The target is a bacterial HicB-like protein, or one domain of it, from the antitoxin side of a toxin-antitoxin system.

Target sequence: MENSSKKLYNYTVLLEKEQDGGYHAFCPVLKGCHSQGDTFEEAVENITEAIELYLESLMADHQPIPKEDLIVKPLTIIV

Starting binder, an 83-residue miniprotein: SEEARERLAAPVKETVRRYFERRGEEVEVEEEEAGDLLTLTFESDKGREIRAELREEEDNRFLIRIYRPKGWFIELTQQPEDR

A model of the two together, with the target as the first chain:
Amino acid sequence: MENSSKKLYNYTVLLEKEQDGGYHAFCPVLKGCHSQGDTFEEAVENITEAIELYLESLMADHQPIPKEDLIVKPLTIIV
Amino acid sequence: SEEARERLAAPVKETVRRYFERRGEEVEVEEEEAGDLLTLTFESDKGREIRAELREEEDNRFLIRIYRPKGWFIELTQQPEDR
Repeated sequence: MENSSKKLYNYTVLLEKEQDGGYHAFCPVLKGCHSQGDTFEEAVENITEAIELYLESLMADHQPIPKEDLIVKPLTIIV
Repeated sequence: SEEARERLAAPVKETVRRYFERRGEEVEVEEEEAGDLLTLTFESDKGREIRAELREEEDNRFLIRIYRPKGWFIELTQQPEDR
């Protein structure tokens, strides 16, 4: 029986502050997965919904679920 | 083609239907064709709207954009024969 537990997926999202004061979020591992929100929290909620639908689309199409092999490294550049 | 577009529209409808089902919402679907673009509008009984745009590209590829206005979107590229 498949519903004995739900499967957990962990994905990193990046947020960008937009010129109008809102936020854009995207998930680097899931190409084409984006959200927008007037607040940080709204953008996170929206990208969470987008990721859920993205994964459901992959499952319905019998595609493998991307595993995150992402490293985020801030760099300081002096010019 | 219309046949390829319909083949791709079915999985999109199923995916969005499951999304609304998980939330306990009932959904109505409207379709609109304009040239090489098929637009699906899903509206739930709770007022939530999701739209899907399926646009035919070269070589029987389709760009699929599913989104909630002012909220989020996802973009996928698919071919009917690859399913």

The site comprises a target helix, including Asn46 to Asp61, and the neighbouring strand edge, Gly32 to Gln36. All structures here, and all verdicts on binding, come from computation rather than measurement. Each variant carries swaps in the binder and is compared with the parent, the best design so far.

What happens with leucine in place of Arg22, histidine in place of Ile74 and glutamate in place of Arg83?

Result: Computed binding drops sharply, and no reliable complex emerges. In the parent, the arginines form salt bridges with the target's Glu52, Glu56 and Asp61, while Ile74 rests against its Cys33, Ala50, Leu53 and Tyr54. Any of the swaps could be responsible.

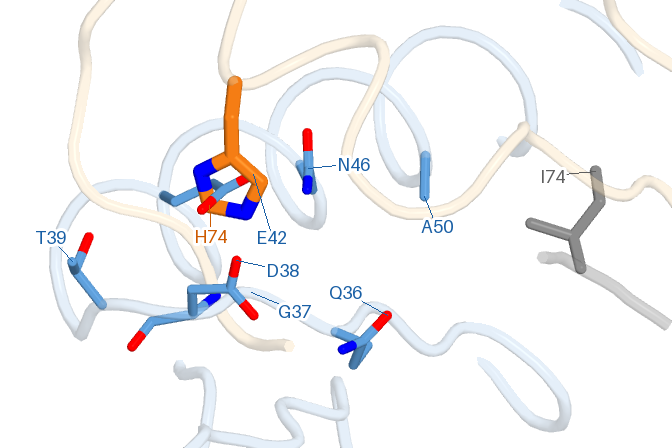
Histidine in place of Ile74, overlaid on the parent's pose, with the old side chain gray, the new one orange and target residues, including Asn46 and Ala50, blue. Each close-up shows one of several predicted models, with close polar atoms joined by dashes; a bond that most other predictions lack is treated as absent in the text.

How about isoleucine in place of Val12 and arginine in place of Gln79?

Result: The modelled interaction gets stronger, and this variant becomes the parent. Neither position touches the target steadily before or after, and some packing elsewhere disappears, so the contacts do not explain the gain.

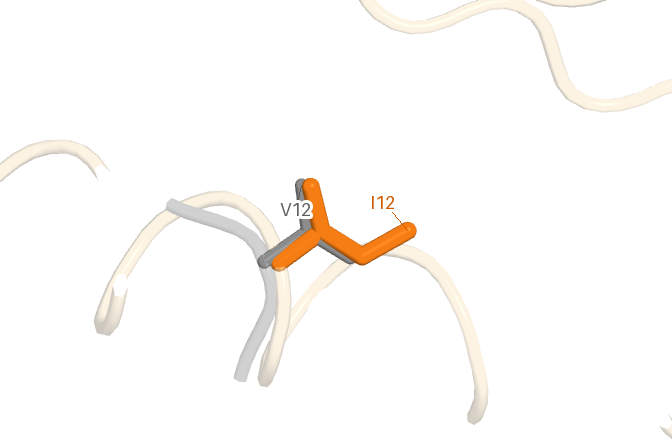
Isoleucine in place of Val12, with no target residue close enough to draw.

What does tyrosine in place of Trp72 do?

Result: It is expected to hurt greatly, leaving no dependable pose. The tryptophan lies against the target's Ser35, Asn46, Glu49, Ala50 and Leu53 and hydrogen-bonds to Glu49. A smaller ring probably cannot do both jobs as well.

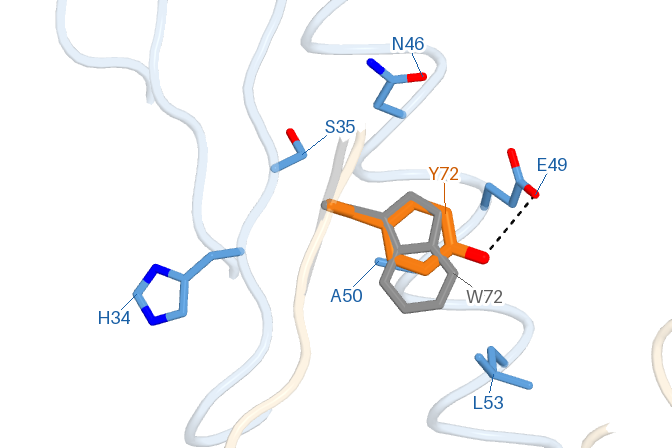
Tyrosine in place of Trp72, near target Ser35, Asn46, Glu49 and Leu53.

And leucine in place of Ile74?

Result: Computed binding goes far down, and the docking becomes uncertain. Isoleucine packs against target Ala50 and Tyr54. Leucine is the same size but branches farther from the backbone, which suggests that shape matters here.

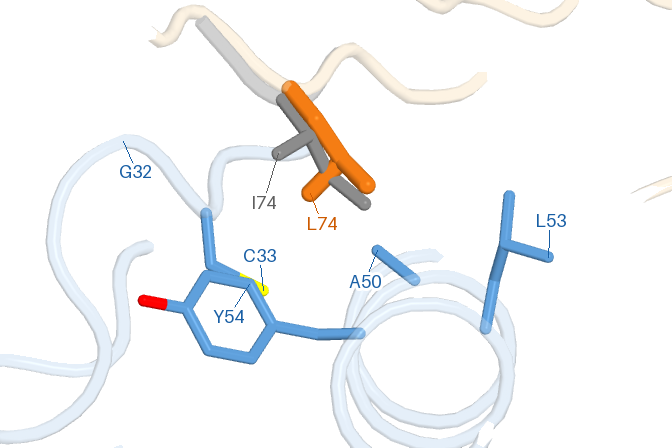
Leucine in place of Ile74, near target Ala50, Leu53 and Tyr54.

What comes of glutamate in place of Tyr19 with glutamine in place of Phe73?

Result: The variant is far inferior by the score and has no trustworthy pose. Tyr19 covers target Leu53 and hydrogen-bonds to Glu49, while Phe73 lies against target His34. Losing either ring, or bringing negative charge to an acidic helix, may be the cause.

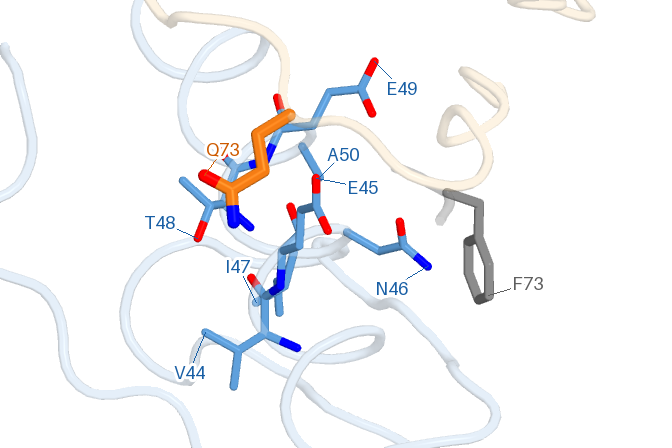
Glutamine in place of Phe73, overlaid on the parent's pose, with target residues Val44 to Ala50.

What about isoleucine in place of Tyr19 and valine in place of the binder's Ile50?

Result: The modelled interaction gets much weaker, with no settled arrangement. Isoleucine cannot make tyrosine's hydrogen bond, and Ile50 only grazes target Leu53 in the parent, but the two effects cannot be separated.

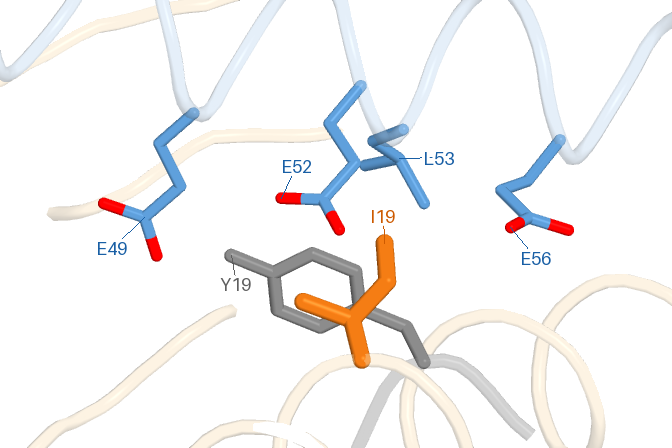
Isoleucine in place of Tyr19, near target Glu49, Glu52, Leu53 and Glu56.

How does tryptophan in place of Phe73 fare?

Result: Computed binding goes up, giving a new parent. The backbone hydrogen bond and packing with target His34 remain, and the larger ring also reaches His24, Ser35 and Gln36. Broader coverage of the target's sheet probably explains the gain. The binder's Leu76 also regains contact with target Tyr54.

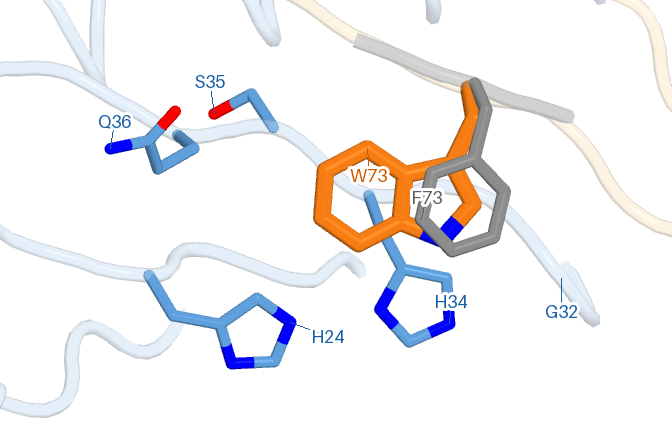
Tryptophan in place of Phe73, near target His24, His34, Ser35 and Gln36.

What follows from glutamine in place of Arg83?

Result: Predicted binding stays about level, and the parent stands. A salt bridge with target Asp61 gives way to a glancing contact, suggesting that this pairing at the binder's tip contributes little.

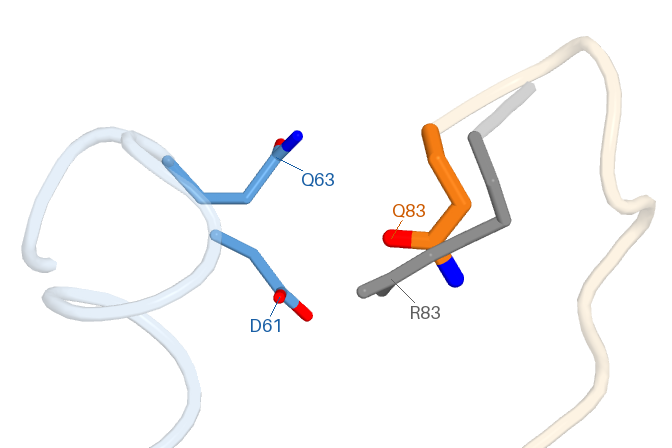
Glutamine in place of Arg83, near target Asp61 and Gln63.

What if a variant has alanine in place of Pro11, glutamine in place of Arg23 and methionine in place of Ile74?

Result: The combination is expected to hurt badly. Position 11 has no steady contact either way, but salt bridges from Arg23 to target Glu52 and from Arg83 to target Asp61 vanish. Methionine still touches target Ala50 and Tyr54 and adds Leu53. It may fit less well than isoleucine, though no swap is isolated.

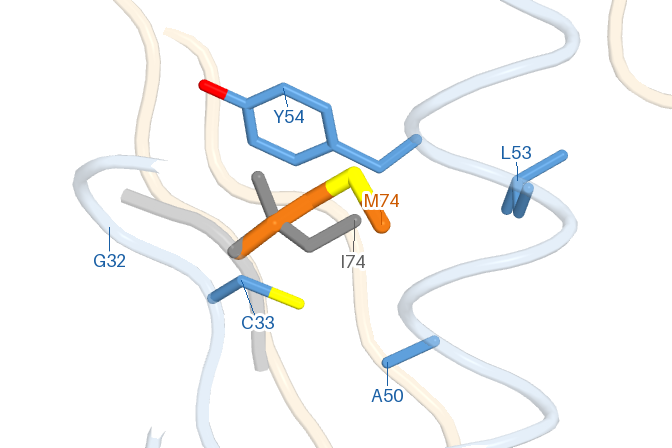
Methionine in place of Ile74, near target Ala50, Leu53 and Tyr54.

How about valine in place of Tyr19, valine in place of the binder's Ala34 and glycine in place of Arg68?

Result: Computed binding falls steeply. Val19 keeps contact with target Leu53 and adds Glu56, position 34 stays off the interface, and glycine removes a salt bridge with target Glu49. These contacts do not single out a cause.

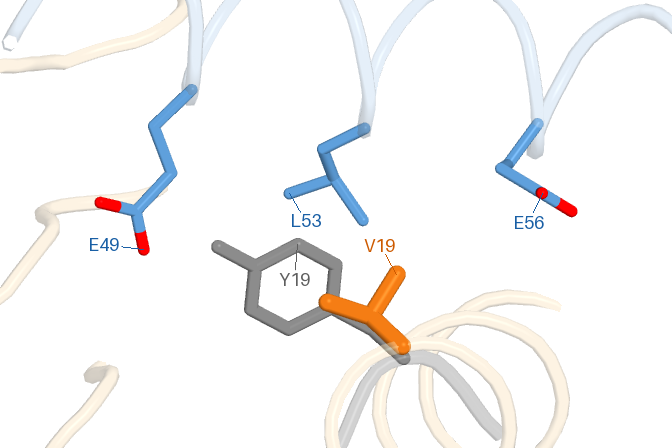
Valine in place of Tyr19, near target Glu49, Leu53 and Glu56.

What does glutamate in place of Ile74 do?

Result: The modelled interaction becomes far weaker, and no convincing complex forms. Burying a charge against target Ala50 and Tyr54, where isoleucine offers a nonpolar surface, is likely to be costly.

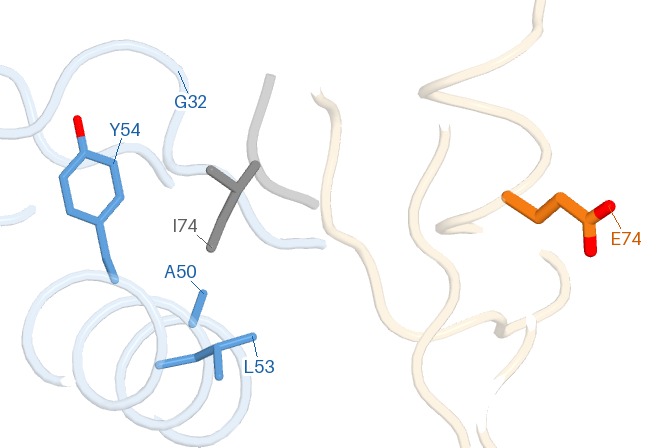
Glutamate in place of Ile74, overlaid on the parent's pose, near target Ala50, Leu53 and Tyr54.

And histidine in place of Arg83?

Result: The score is essentially unchanged, so the parent stays. Like glutamine, histidine merely brushes target Asp61, again suggesting that the salt bridge is dispensable.

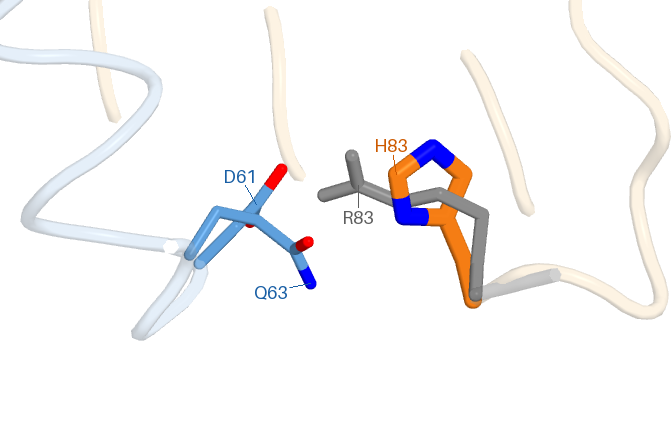
Histidine in place of Arg83, near target Asp61 and Gln63.

What happens with alanine in place of Thr15?

Result: This swap is expected to help and is carried forward. Threonine touches target Ser57, whereas alanine touches Glu56 too. The binder's Pro11 and Glu14 now reach target Ala60, and Pro11 also meets Asp61. The smaller side chain seems to let the two helices settle closer.

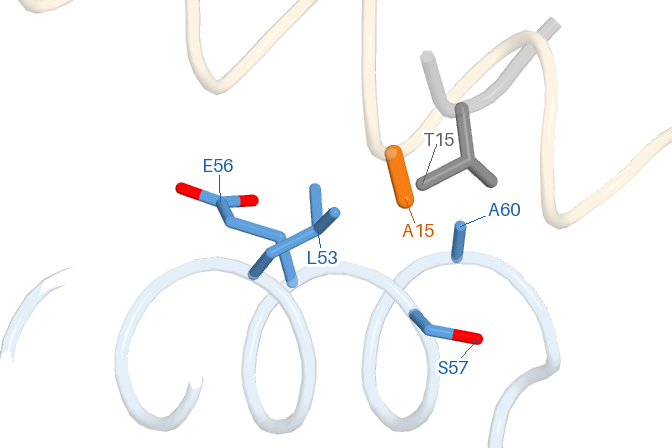
Alanine in place of Thr15, near target Leu53, Glu56, Ser57 and Ala60.

How does tyrosine in place of Trp72 fare in this parent?

Result: Computed binding again goes far down. Tyrosine touches the same target residues but lacks the hydrogen bond to Glu49, and the binder's Val16 loses contact with target Leu53. Tryptophan's size and its ring NH may both matter.

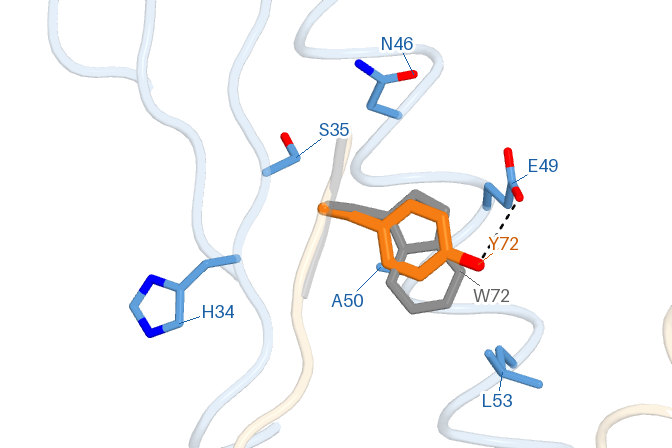
Tyrosine in place of Trp72, near target Ser35, Glu49, Ala50 and Leu53.

What about glutamate in place of Ala15?

Result: The variant is inferior by the score. Glutamate hydrogen-bonds to target Ser57 but sits near the like-charged Asp61, and the packing made by the binder's Pro11 and Glu14 is lost. Bulk and repulsion probably outweigh the new bond.

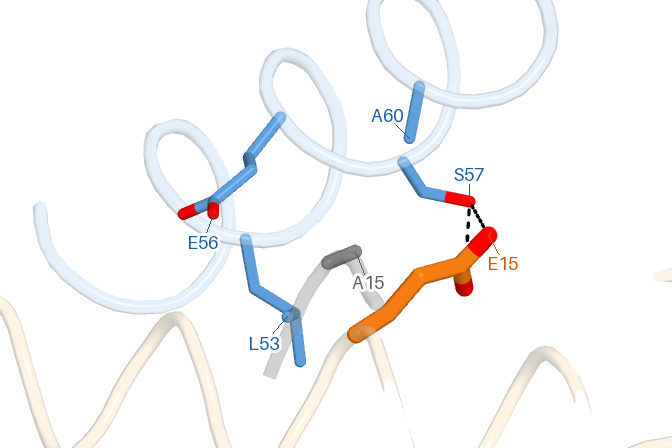
Glutamate in place of Ala15, near target Glu56, Ser57 and Ala60.

What comes of valine in place of Tyr19, glutamate in place of Thr77 and leucine in place of Gln78?

Result: The modelled interaction strengthens, and all three swaps enter the parent. Valine gives up tyrosine's hydrogen bond and packing with target Glu49, keeps Glu52 and Leu53, and adds Glu56, which also gains a salt bridge from the binder's Arg18. Positions 77 and 78 make no steady target contact. Val19 also appeared in a much poorer variant, so its context or companions evidently matter.

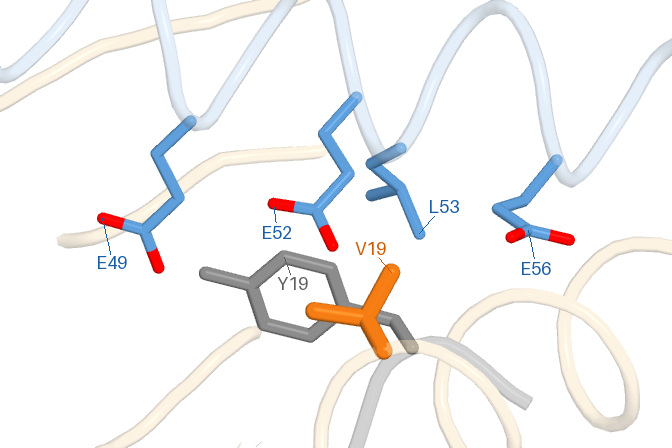
Valine in place of Tyr19, near target Glu49, Glu52, Leu53 and Glu56.

What follows from asparagine in place of Arg48, glycine in place of Arg68 and methionine in place of Leu76?

Result: Computed binding holds about steady, and the parent is kept. The arginines' salt bridges to target Glu49 disappear, as does Leu76's packing with target Tyr54. New contacts may compensate: the binder's Ile66 meets target Leu53, and its Lys70 makes a backbone hydrogen bond to target Asn46.

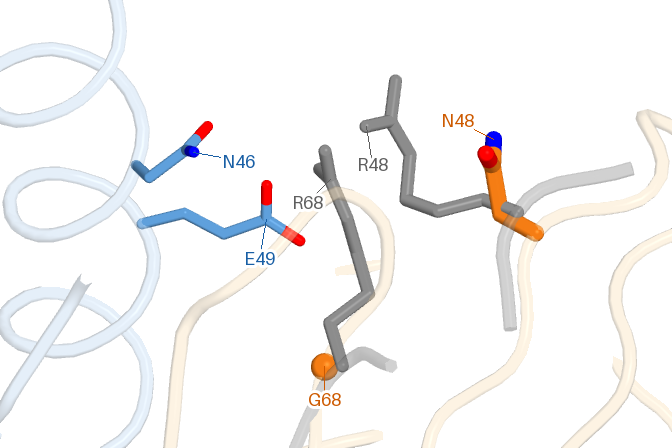
Glycine in place of Arg68 and asparagine in place of Arg48, with target Asn46 and Glu49.

How about arginine in place of Pro11 with isoleucine in place of Ala15?

Result: The pair is expected to hurt severely. Arginine only skims target Ala60 and Asp61, where proline packs. Isoleucine keeps target Glu56 and Ser57 and adds Ala60, but the binder's Glu14, Val16 and Val19 each lose a contact. The larger side chains may wedge the helices apart.

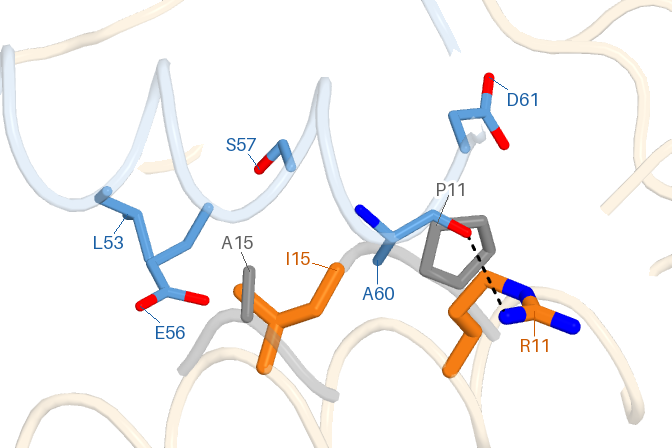
Isoleucine in place of Ala15 and arginine in place of Pro11, near target Ser57, Ala60 and Asp61.

What does glutamate in place of Asp82 do?

Result: Predicted binding hardly moves, and the parent stays. Either acid just grazes target Gln63 from the binder's tail.

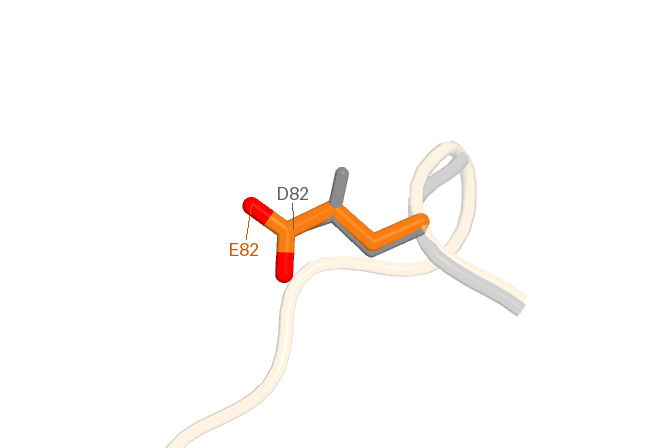
Glutamate in place of Asp82, with no target residue close enough to draw.

The best design overall is this last parent, carrying Ile12, Ala15, Val19, Trp73, Glu77, Leu78 and Arg79. It is far superior to the start by the score, and its interface is predicted with confidence.

Final sequence: SEEARERLAAPIKEAVRRVFERRGEEVEVEEEEAGDLLTLTFESDKGREIRAELREEEDNRFLIRIYRPKGWWIELELRPEDR

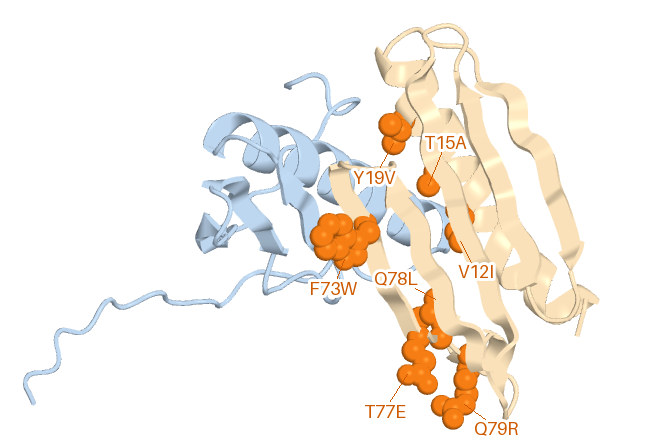
The final complex, with the target pale blue, the binder pale orange and side chains that differ from the start as orange spheres.

The predictions favor a binder strand whose backbone, at positions 71, 73 and 75, pairs with target Gln36, His34 and Gly32. On that strand they favor Trp72 between the target's strand and helix, hydrogen-bonded to Glu49; a broad Trp73 over target His24 and His34; and Ile74 against target Ala50, Leu53 and Tyr54. Tyrosine at 72 and leucine or glutamate at 74 are best avoided.

On the binder's helix, they favor a small residue, alanine, at 15, with Pro11 against target Ala60 and, in the final context, Val19 against target Leu53. Bulk or negative charge at 15 is disfavored. Arg18, Arg22 and Arg23 complement the target's Glu52 and Glu56, though none is tested alone. The salt bridges from Arg48, Arg68 and Arg83 appear more expendable than the close nonpolar fit at the centre.